# Minibinder substitutions against a Sutterellaceae tetrahaem cytochrome

The target was a tetrahaem cytochrome domain-containing protein from Sutterellaceae.

Target sequence: MTNFKTLAALMMTALMAAGTASAADGKFGADRHAAMGLTCETCHGPDKANPATPDIKTCTQCHNTKDLVEKTKDVKPTNPHVSPHYQDQLDCTNCHYMHGETENFCDQCHQFGFKVP

Starting binder: MQRRIRQLRRLQREAAPRVPTPGQRFDFNQRFNNFLQPYRRHLPGMTREALREAPERLAAALPTERERREFERRFRRILRQ

Folding the sequences together gives this model.
């Protein structure tokens, strides 16, 4: 009697412990978000035949621009999340590509050199 | 000015279907749209290095070497106009 209950508890515990996401192995931002449990629909909307193109409005459902400005205030030579051109409203997808390598959008015209995670 | 933008948009539309996966195609289109933003809005001039690198960087999503080379050749031709 006790062995059956013990076996069931161990199986449930082992399954829960083994269910950790592999977020650290993701290559790109979309992979990291998927590892956290987000779906394609989270960014692209519910219509798979006509997927939405994510933009700053999509990202700011979860990411706060004021918090990002504060978090990066000490990045040299300039804060990446605020500028005279855009204030804190530059579309995130200019740098944070979710299905490929990131880019420093500013350096199309500048030589700031900061890296985009 | 507007002619080059139209030509680059046409190149984008012709190349995008050749990008193999939906995610790669969204990535290709986002990078292309971001490149065209400086031309359309007359932002401070792009660096010589950024202009030189853009055709190869944007071509990377295309599946074959022949398609990448043809895309780069057409892109560079448009930029020189």
């Amino acid at each position: 009697m006790t062995n059956f209950k013990t076996l069931a508890a161990l199986m449930m515990t082992a399954l829960m412990a083994a269910g950790t996401a592999s977020a650290a192995d993701g290559k790109f931002g979309a992979d990291r978000h998927a590892a956290m449990g987000l779906t394609c629909e989270t960014c692209h909307g519910p219509d798979k035949a006509n997927p939405a193109t994510p933009d700053i409005k999509t990202c700011t459902q979860c990411h706060n621009t004021k918090d990002l400005v504060e978090k990066t205030k000490d990045v040299k030579p300039t804060n990446p999340h605020v500028s005279p051109h855009y204030q804190d409203q530059l579309d995130c997808t200019n740098c944070h590509y979710m299905h490929g390598e990131t880019e420093n959008f500013c350096d199309q015209c500048h030589q700031f050199g900061f890296k985009v995670p | 000015m507007q002619r080059r933008i139209r030509q680059l948009r046409r190149l984008q539309r012709e190349a995008a279907p050749r990008v193999p996966t939906p995610g790669q195609r969204f990535d290709f289109n986002q990078r292309f749209n971001n490149f065209l933003q400086p031309y359309r809005r007359h932002l401070p001039g792009m660096t010589r290095e950024a202009l030189r690198e853009a055709p190869e960087r944007l071509a990377a999503a295309l599946p074959t070497e022949r398609e990448r080379r043809e895309f780069e050749r057409r892109f560079r031709r448009i930029l020189r106009q």

All structures here were predicted, and every binding outcome was computed from them rather than measured.

## Around the target's Glu103 and Gln108

The first variant, R57E, was predicted to bind far worse than the starting design. Arg57, in the binder's third helix, had rested against the target's Glu103 and formed a salt bridge with it. Glutamate reversed that charge, probably turning attraction into repulsion, although the variant had no reliable pose in which to check this.

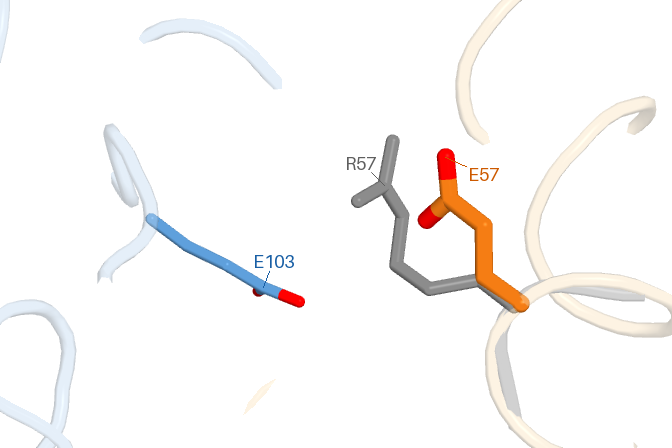
R57E overlaid on the earlier design's pose near target Glu103, with the old side chain in gray, the new one in orange and target residues in blue. Throughout, dashed lines are the polar contacts of just the one model drawn; the text counts only contacts that most of the models share.

M46L was predicted to destabilize the complex. Met46, in the loop between the binder's second and third helices, lay against the target's Gln108, and leucine did too, so the contacts did not explain the loss. A flexible, unbranched methionine may simply have fitted that surface more closely.

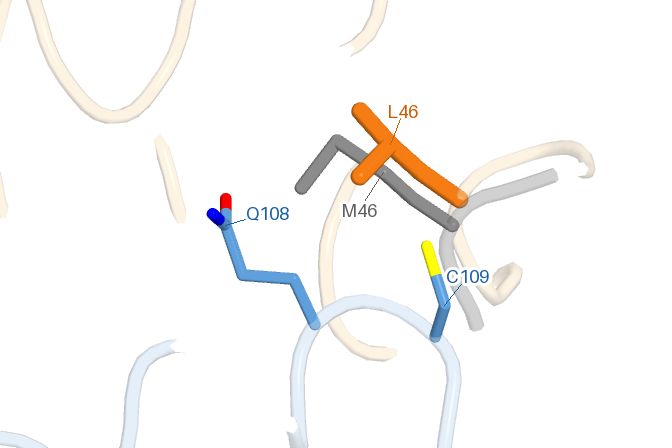
M46L beside target Gln108 and Cys109.

With R31Q, predicted binding fell sharply. From the binder's second helix, Arg31 had packed against the target's Tyr97, hydrogen-bonded to the backbone of Glu101 and paired with the charge of Glu103. Glutamine is shorter and neutral, so it could not supply that salt bridge. No dependable binding geometry emerged for the variant.

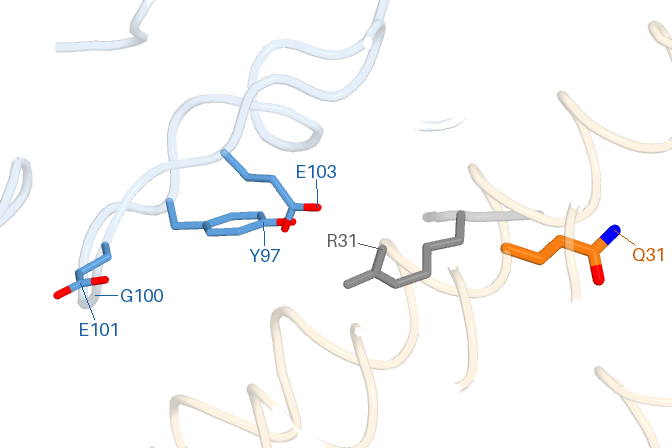
R31Q with target Tyr97, Gly100, Glu101 and Glu103.

## Along the binder's second helix

N34D was also predicted to bind much worse. The binder's Asn34 had sat against the target's Asn94, making hydrogen bonds to Tyr97 and the backbone of Thr93. Aspartate has almost the same shape but replaces the amide's hydrogen-bond donor with a negatively charged oxygen, which plausibly clashed with those partners. The variant could not be placed with confidence, and the starting design remained the current lead.

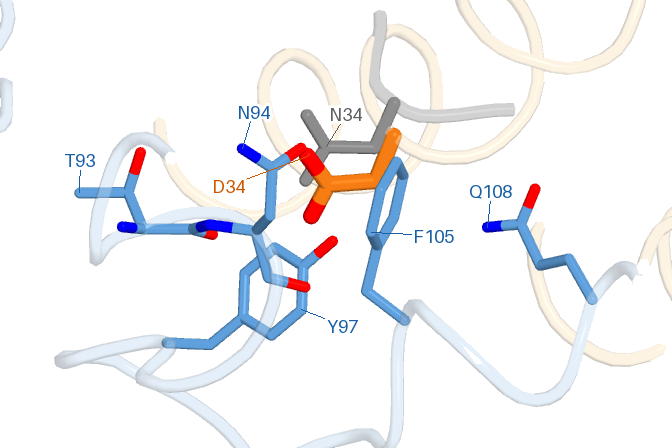
N34D overlaid on the earlier design's pose, among target Thr93, Asn94, Tyr97, Phe105 and Gln108.

Q37L was predicted to stabilize the complex and became the current lead. The binder's Gln37 had only grazed the target's Tyr86, Asn94 and Phe105, whereas leucine settled against Phe105. A nonpolar side chain likely suited that aromatic ring better than an amide that prefers water. Elsewhere, binder Asn34 gained a hydrogen bond to the backbone of target Asn94, and binder Met46 reached target Cys109.

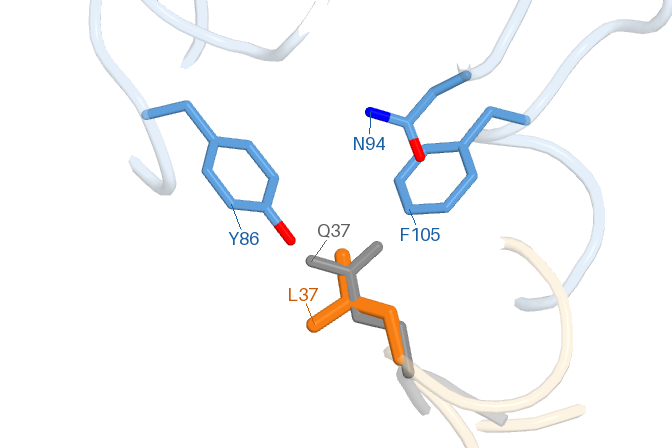
Q37L beside target Tyr86, Asn94 and Phe105.

The G45W variant was predicted to bind worse than the current lead. Gly45, at the end of the binder's second helix, only brushed the target's Gln108 and Cys109, and the much larger tryptophan did no more. Glycine can adopt backbone angles that other residues find costly, so the substitution may have strained the helix exit without adding useful packing.

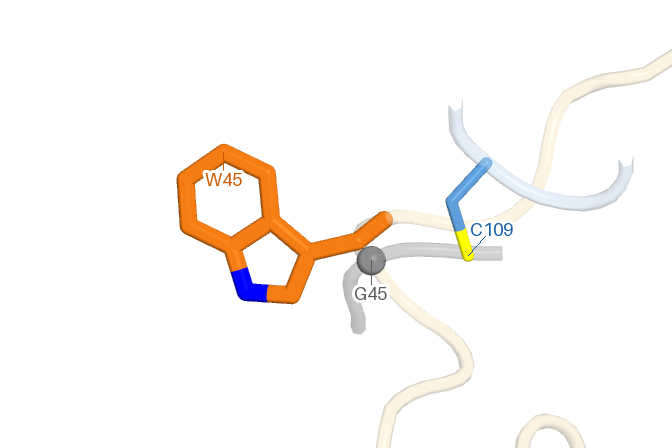
G45W near target Cys109.

R31K weakened predicted binding, though it kept the positive charge. In the binder, lysine still lay against the target's Tyr97 and formed the salt bridge with Glu103, which it also packed against. What disappeared was the hydrogen bond to the Glu101 backbone. This suggested that charge did only part of the job, and that arginine's broad guanidinium group helped by serving two partners at once.

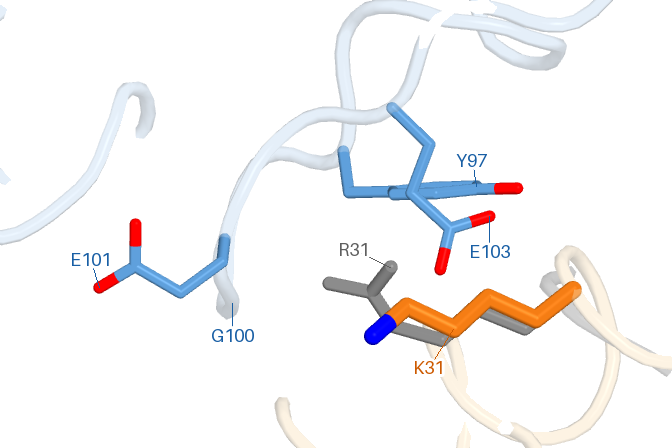
R31K with target Tyr97, Gly100, Glu101 and Glu103.

G23S was predicted to destabilize the complex substantially. Near the start of the binder's second helix, Gly23 had made only glancing contact with the target's His99. Serine pressed against that histidine, while binder Asn34 lost its hydrogen bond to the backbone of target Asn94. Even a small side chain may have been enough to shift the helix where it passed close to the target.

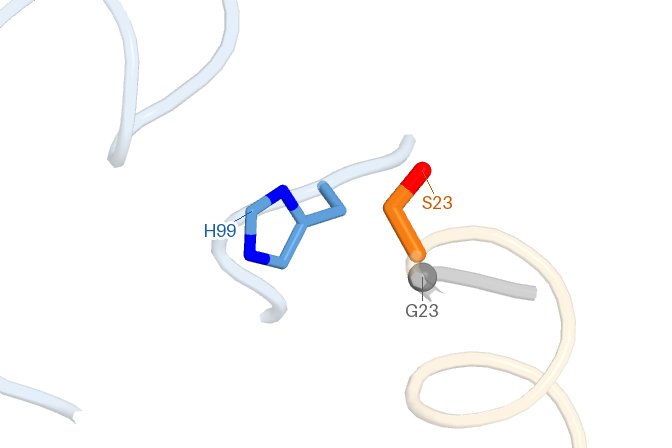
G23S beside target His99.

For F26L, the prediction was worse binding. The binder's Phe26 had covered a patch formed by the target's His44, Pro51 and Thr53, but leucine only skimmed His44 and Thr53 and missed Pro51. Aromatic faces pack well against proline and histidine rings, and the smaller aliphatic side chain apparently could not span the same surface.

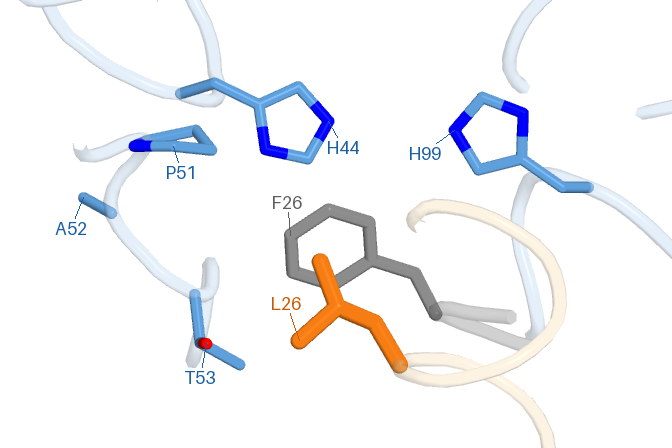
F26L with target His44, Pro51, Ala52, Thr53 and His99.

R31T was predicted to bind far worse and gave no trustworthy pose. Threonine is short and uncharged, so it was unlikely to replace binder Arg31's links to the target's Tyr97, Glu101 and Glu103. Taken with the glutamine and lysine variants, this pointed to a positive charge as the main requirement, with arginine's hydrogen bonding adding a further benefit.

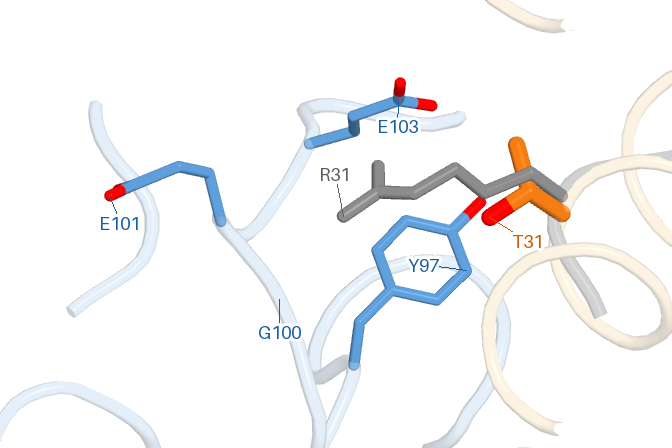
R31T overlaid on the earlier design's pose, near target Tyr97, Gly100, Glu101 and Glu103.

## The target's Phe105 to Cys109 helix

A large predicted loss of binding followed A50Q. Ala50, in the binder's third helix, had placed its methyl group directly against the target's Gln108. There may have been no room for a long polar side chain in that gap, but the variant's placement was too uncertain to confirm crowding.

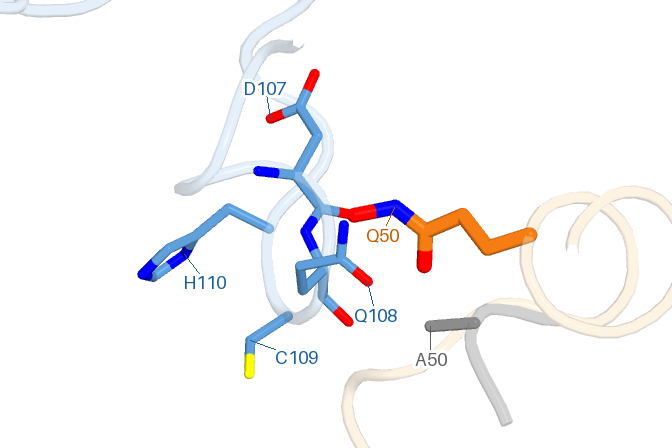
A50Q near target Asp107, Gln108, Cys109 and His110.

P38S was predicted to bind better, and it joined Q37L in the current lead. Both proline and serine at this binder position touched the target's Phe105, so the notable changes lay elsewhere. One turn further along, binder His42 now packed against target His85 and Tyr86 and hydrogen-bonded to Tyr86, while binder Asn34 gave up hydrogen bonds involving target Asn94 and Gln108. Proline lacks a backbone NH and tends to bend a helix, so removing it may have let the end of the second helix settle onto the target.

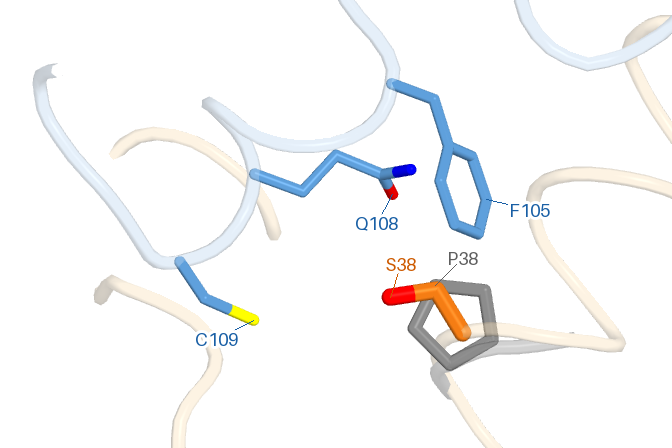
P38S beside target Phe105, Gln108 and Cys109.

## The target's His99 loop and the Asn94 and Phe105 surface

D27S was predicted to destabilize the complex markedly. Asp27, in the binder's second helix, had rested on the target's His99, whereas serine made only faint contact with His99 and Gly100. Binder Phe26 lost target Pro51, and binder Gln30 and Asn34 both lost their hold on target Thr93, although Asn34 regained its bond to the Asn94 backbone. The longer, charged aspartate seemed to help seat this whole stretch of helix.

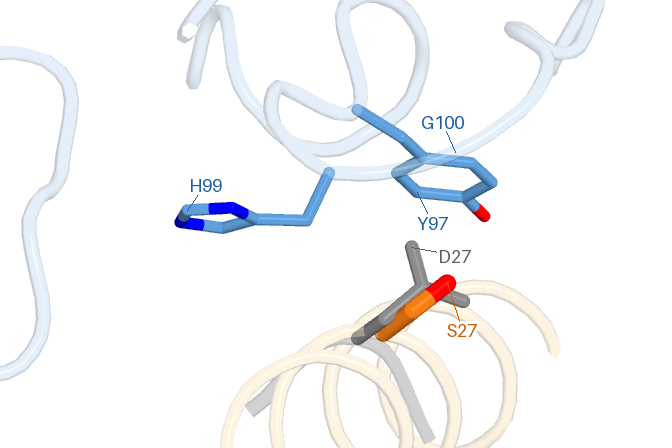
D27S with target Tyr97, His99 and Gly100.

Compared with the current lead, L37V was predicted to bind worse. The binder's Leu37 had reached the target's Phe105, but valine held no lasting contact with the target. Binder Ser38 also left Phe105 and hydrogen-bonded to target Gln108. Nonpolar character alone was apparently insufficient: valine is one carbon shorter, and its branching next to the backbone is less favorable in a helix.

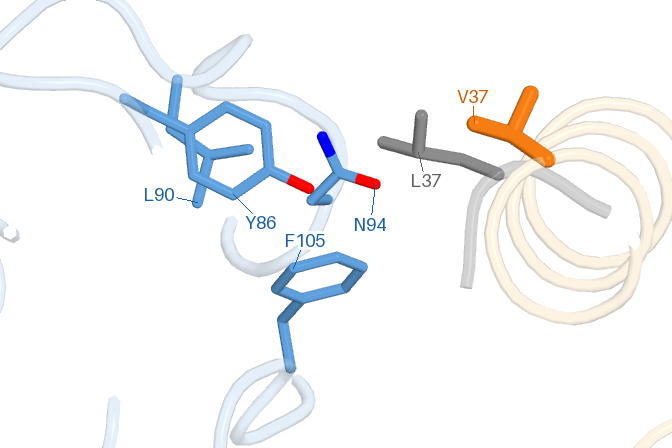
L37V with target Tyr86, Leu90, Asn94 and Phe105.

S38F produced a steep drop in predicted binding. In place of the binder's serine, phenylalanine kept the contact with target Phe105 and added Gln108, and binder Asp27 gained contacts with target Tyr97 and the His99 backbone. However, binder Phe26 came away from target Pro51, and binder Asn34 lost both its bond to the Thr93 backbone and its packing against Asn94. The bulky ring may have levered the helix out of its preferred position.

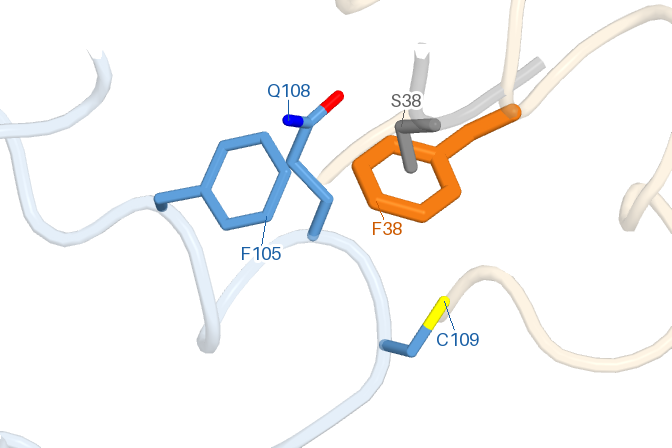
S38F beside target Phe105, Gln108 and Cys109.

N34H was predicted to bind much worse as well. Like the binder's asparagine, histidine hydrogen-bonded to the target's Tyr97 and Thr93 backbone and lay against Asn94. It lost the hydrogen bond to Asn94 but made additional contacts with Thr93 and Tyr97, and binder Ser38 gained a bond to target Gln108. These changes did not readily account for so large a loss. Since aspartate had also fared badly, the site probably favored the particular size and donor-acceptor pattern of a neutral amide.

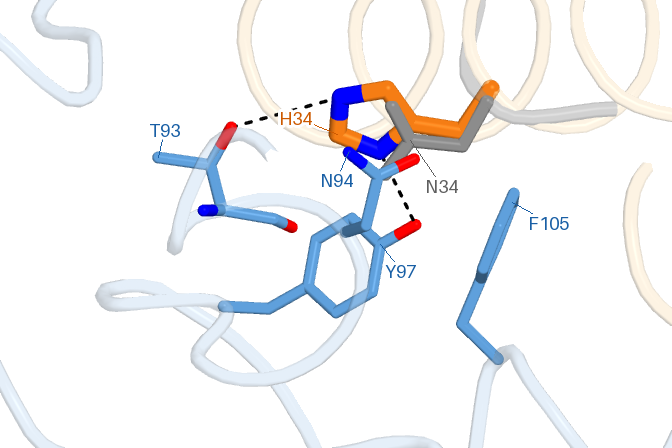
N34H among target Thr93, Asn94, Tyr97 and Phe105.

## The start of the binder's second helix

Q24P was predicted to stabilize the complex and was carried into the current lead. The binder's Gln24 had no consistent target contact, and proline only grazed the target's His99. Nearby, though, binder Asp27 gained packing against target Tyr97 and hydrogen bonds to the backbones of Met98 and His99. Binder Asn34 lost its Thr93 backbone bond and Asn94 packing, and binder Ser38 left target Phe105. Proline is often comfortable in the first turn of a helix, where its missing NH costs little, and it may have stiffened this end so that Asp27 met the target loop.

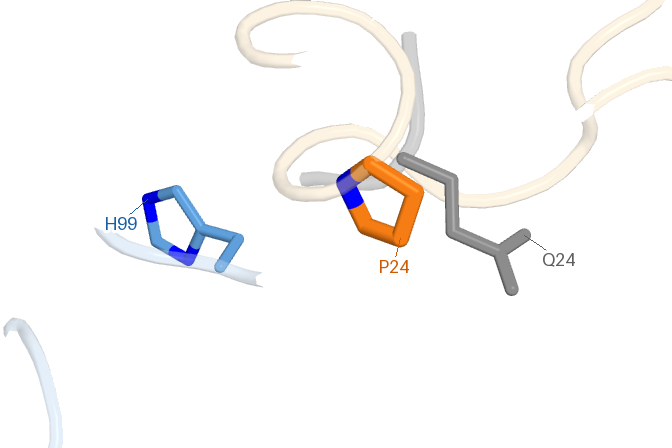
Q24P near target His99.

F26V was predicted to bind worse than the current lead. Valine kept none of binder Phe26's packing against the target's His44, Pro51 and Thr53. Binder Asp27 also lost target Tyr97 and its bonds to the Met98 and His99 backbones, although binder Ser38 returned to target Phe105. As with leucine, a smaller side chain seemed unable to cover the patch, and here its neighbor loosened too.

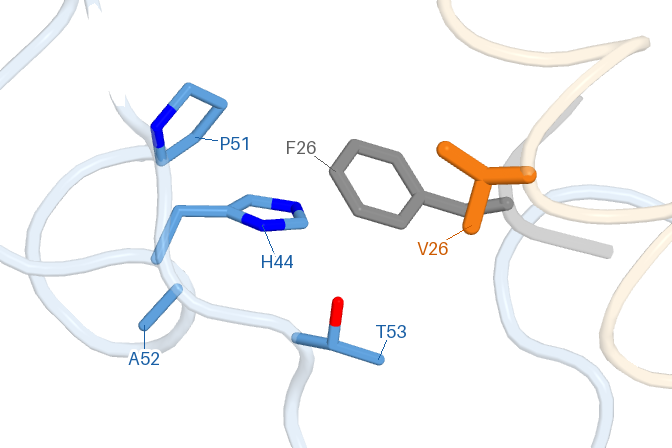
F26V with target His44, Pro51, Ala52 and Thr53.

## What this target wants from a binder

The best design overall carried Q24P+Q37L+P38S. It was predicted to bind far better than the starting design, with a confidently modelled interface.

Final binder: MQRRIRQLRRLQREAAPRVPTPGPRFDFNQRFNNFLLSYRRHLPGMTREALREAPERLAAALPTERERREFERRFRRILRQ

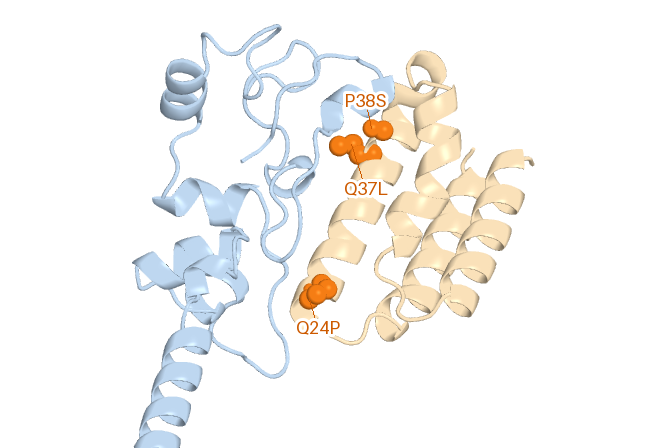
The whole final complex, with the target in pale blue, the binder in pale orange and side chains that differ from the start as orange spheres.

The predictions favored an interface carried mainly by the binder's second helix. At its start, they preferred an aromatic Phe26 over the target's His44, Pro51 and Thr53, and Asp27 hydrogen-bonded to the target backbone from Met98 to Gly100. In the middle, they preferred the neutral amide of Asn34 among the target's Asn94, Tyr97 and Gln108, and a nonpolar Leu37 long enough to reach the target's Tyr86 and Phe105. Arginine was favored at binder positions 31 and 57, both paired with the target's Glu103.

Support came from binder Gln30 against the target's Pro54, Thr93 and Tyr97, binder His42 against the target's His85 and Tyr86, and binder Met46 and Thr47 against the target's Gln108 and Cys109. Of these, only Met46 was varied, and methionine was preferred to leucine. Proline was favored near the start of the second helix at position 24, while serine did better further in at position 38.

The predictions argued against removing positive charge opposite the target's Glu103, shortening binder residues 26, 27 or 37, and putting an acid or an imidazole at position 34. They also disfavored added bulk at binder Gly23, Ser38, Gly45 and Ala50, even where the larger side chain touched more of the target.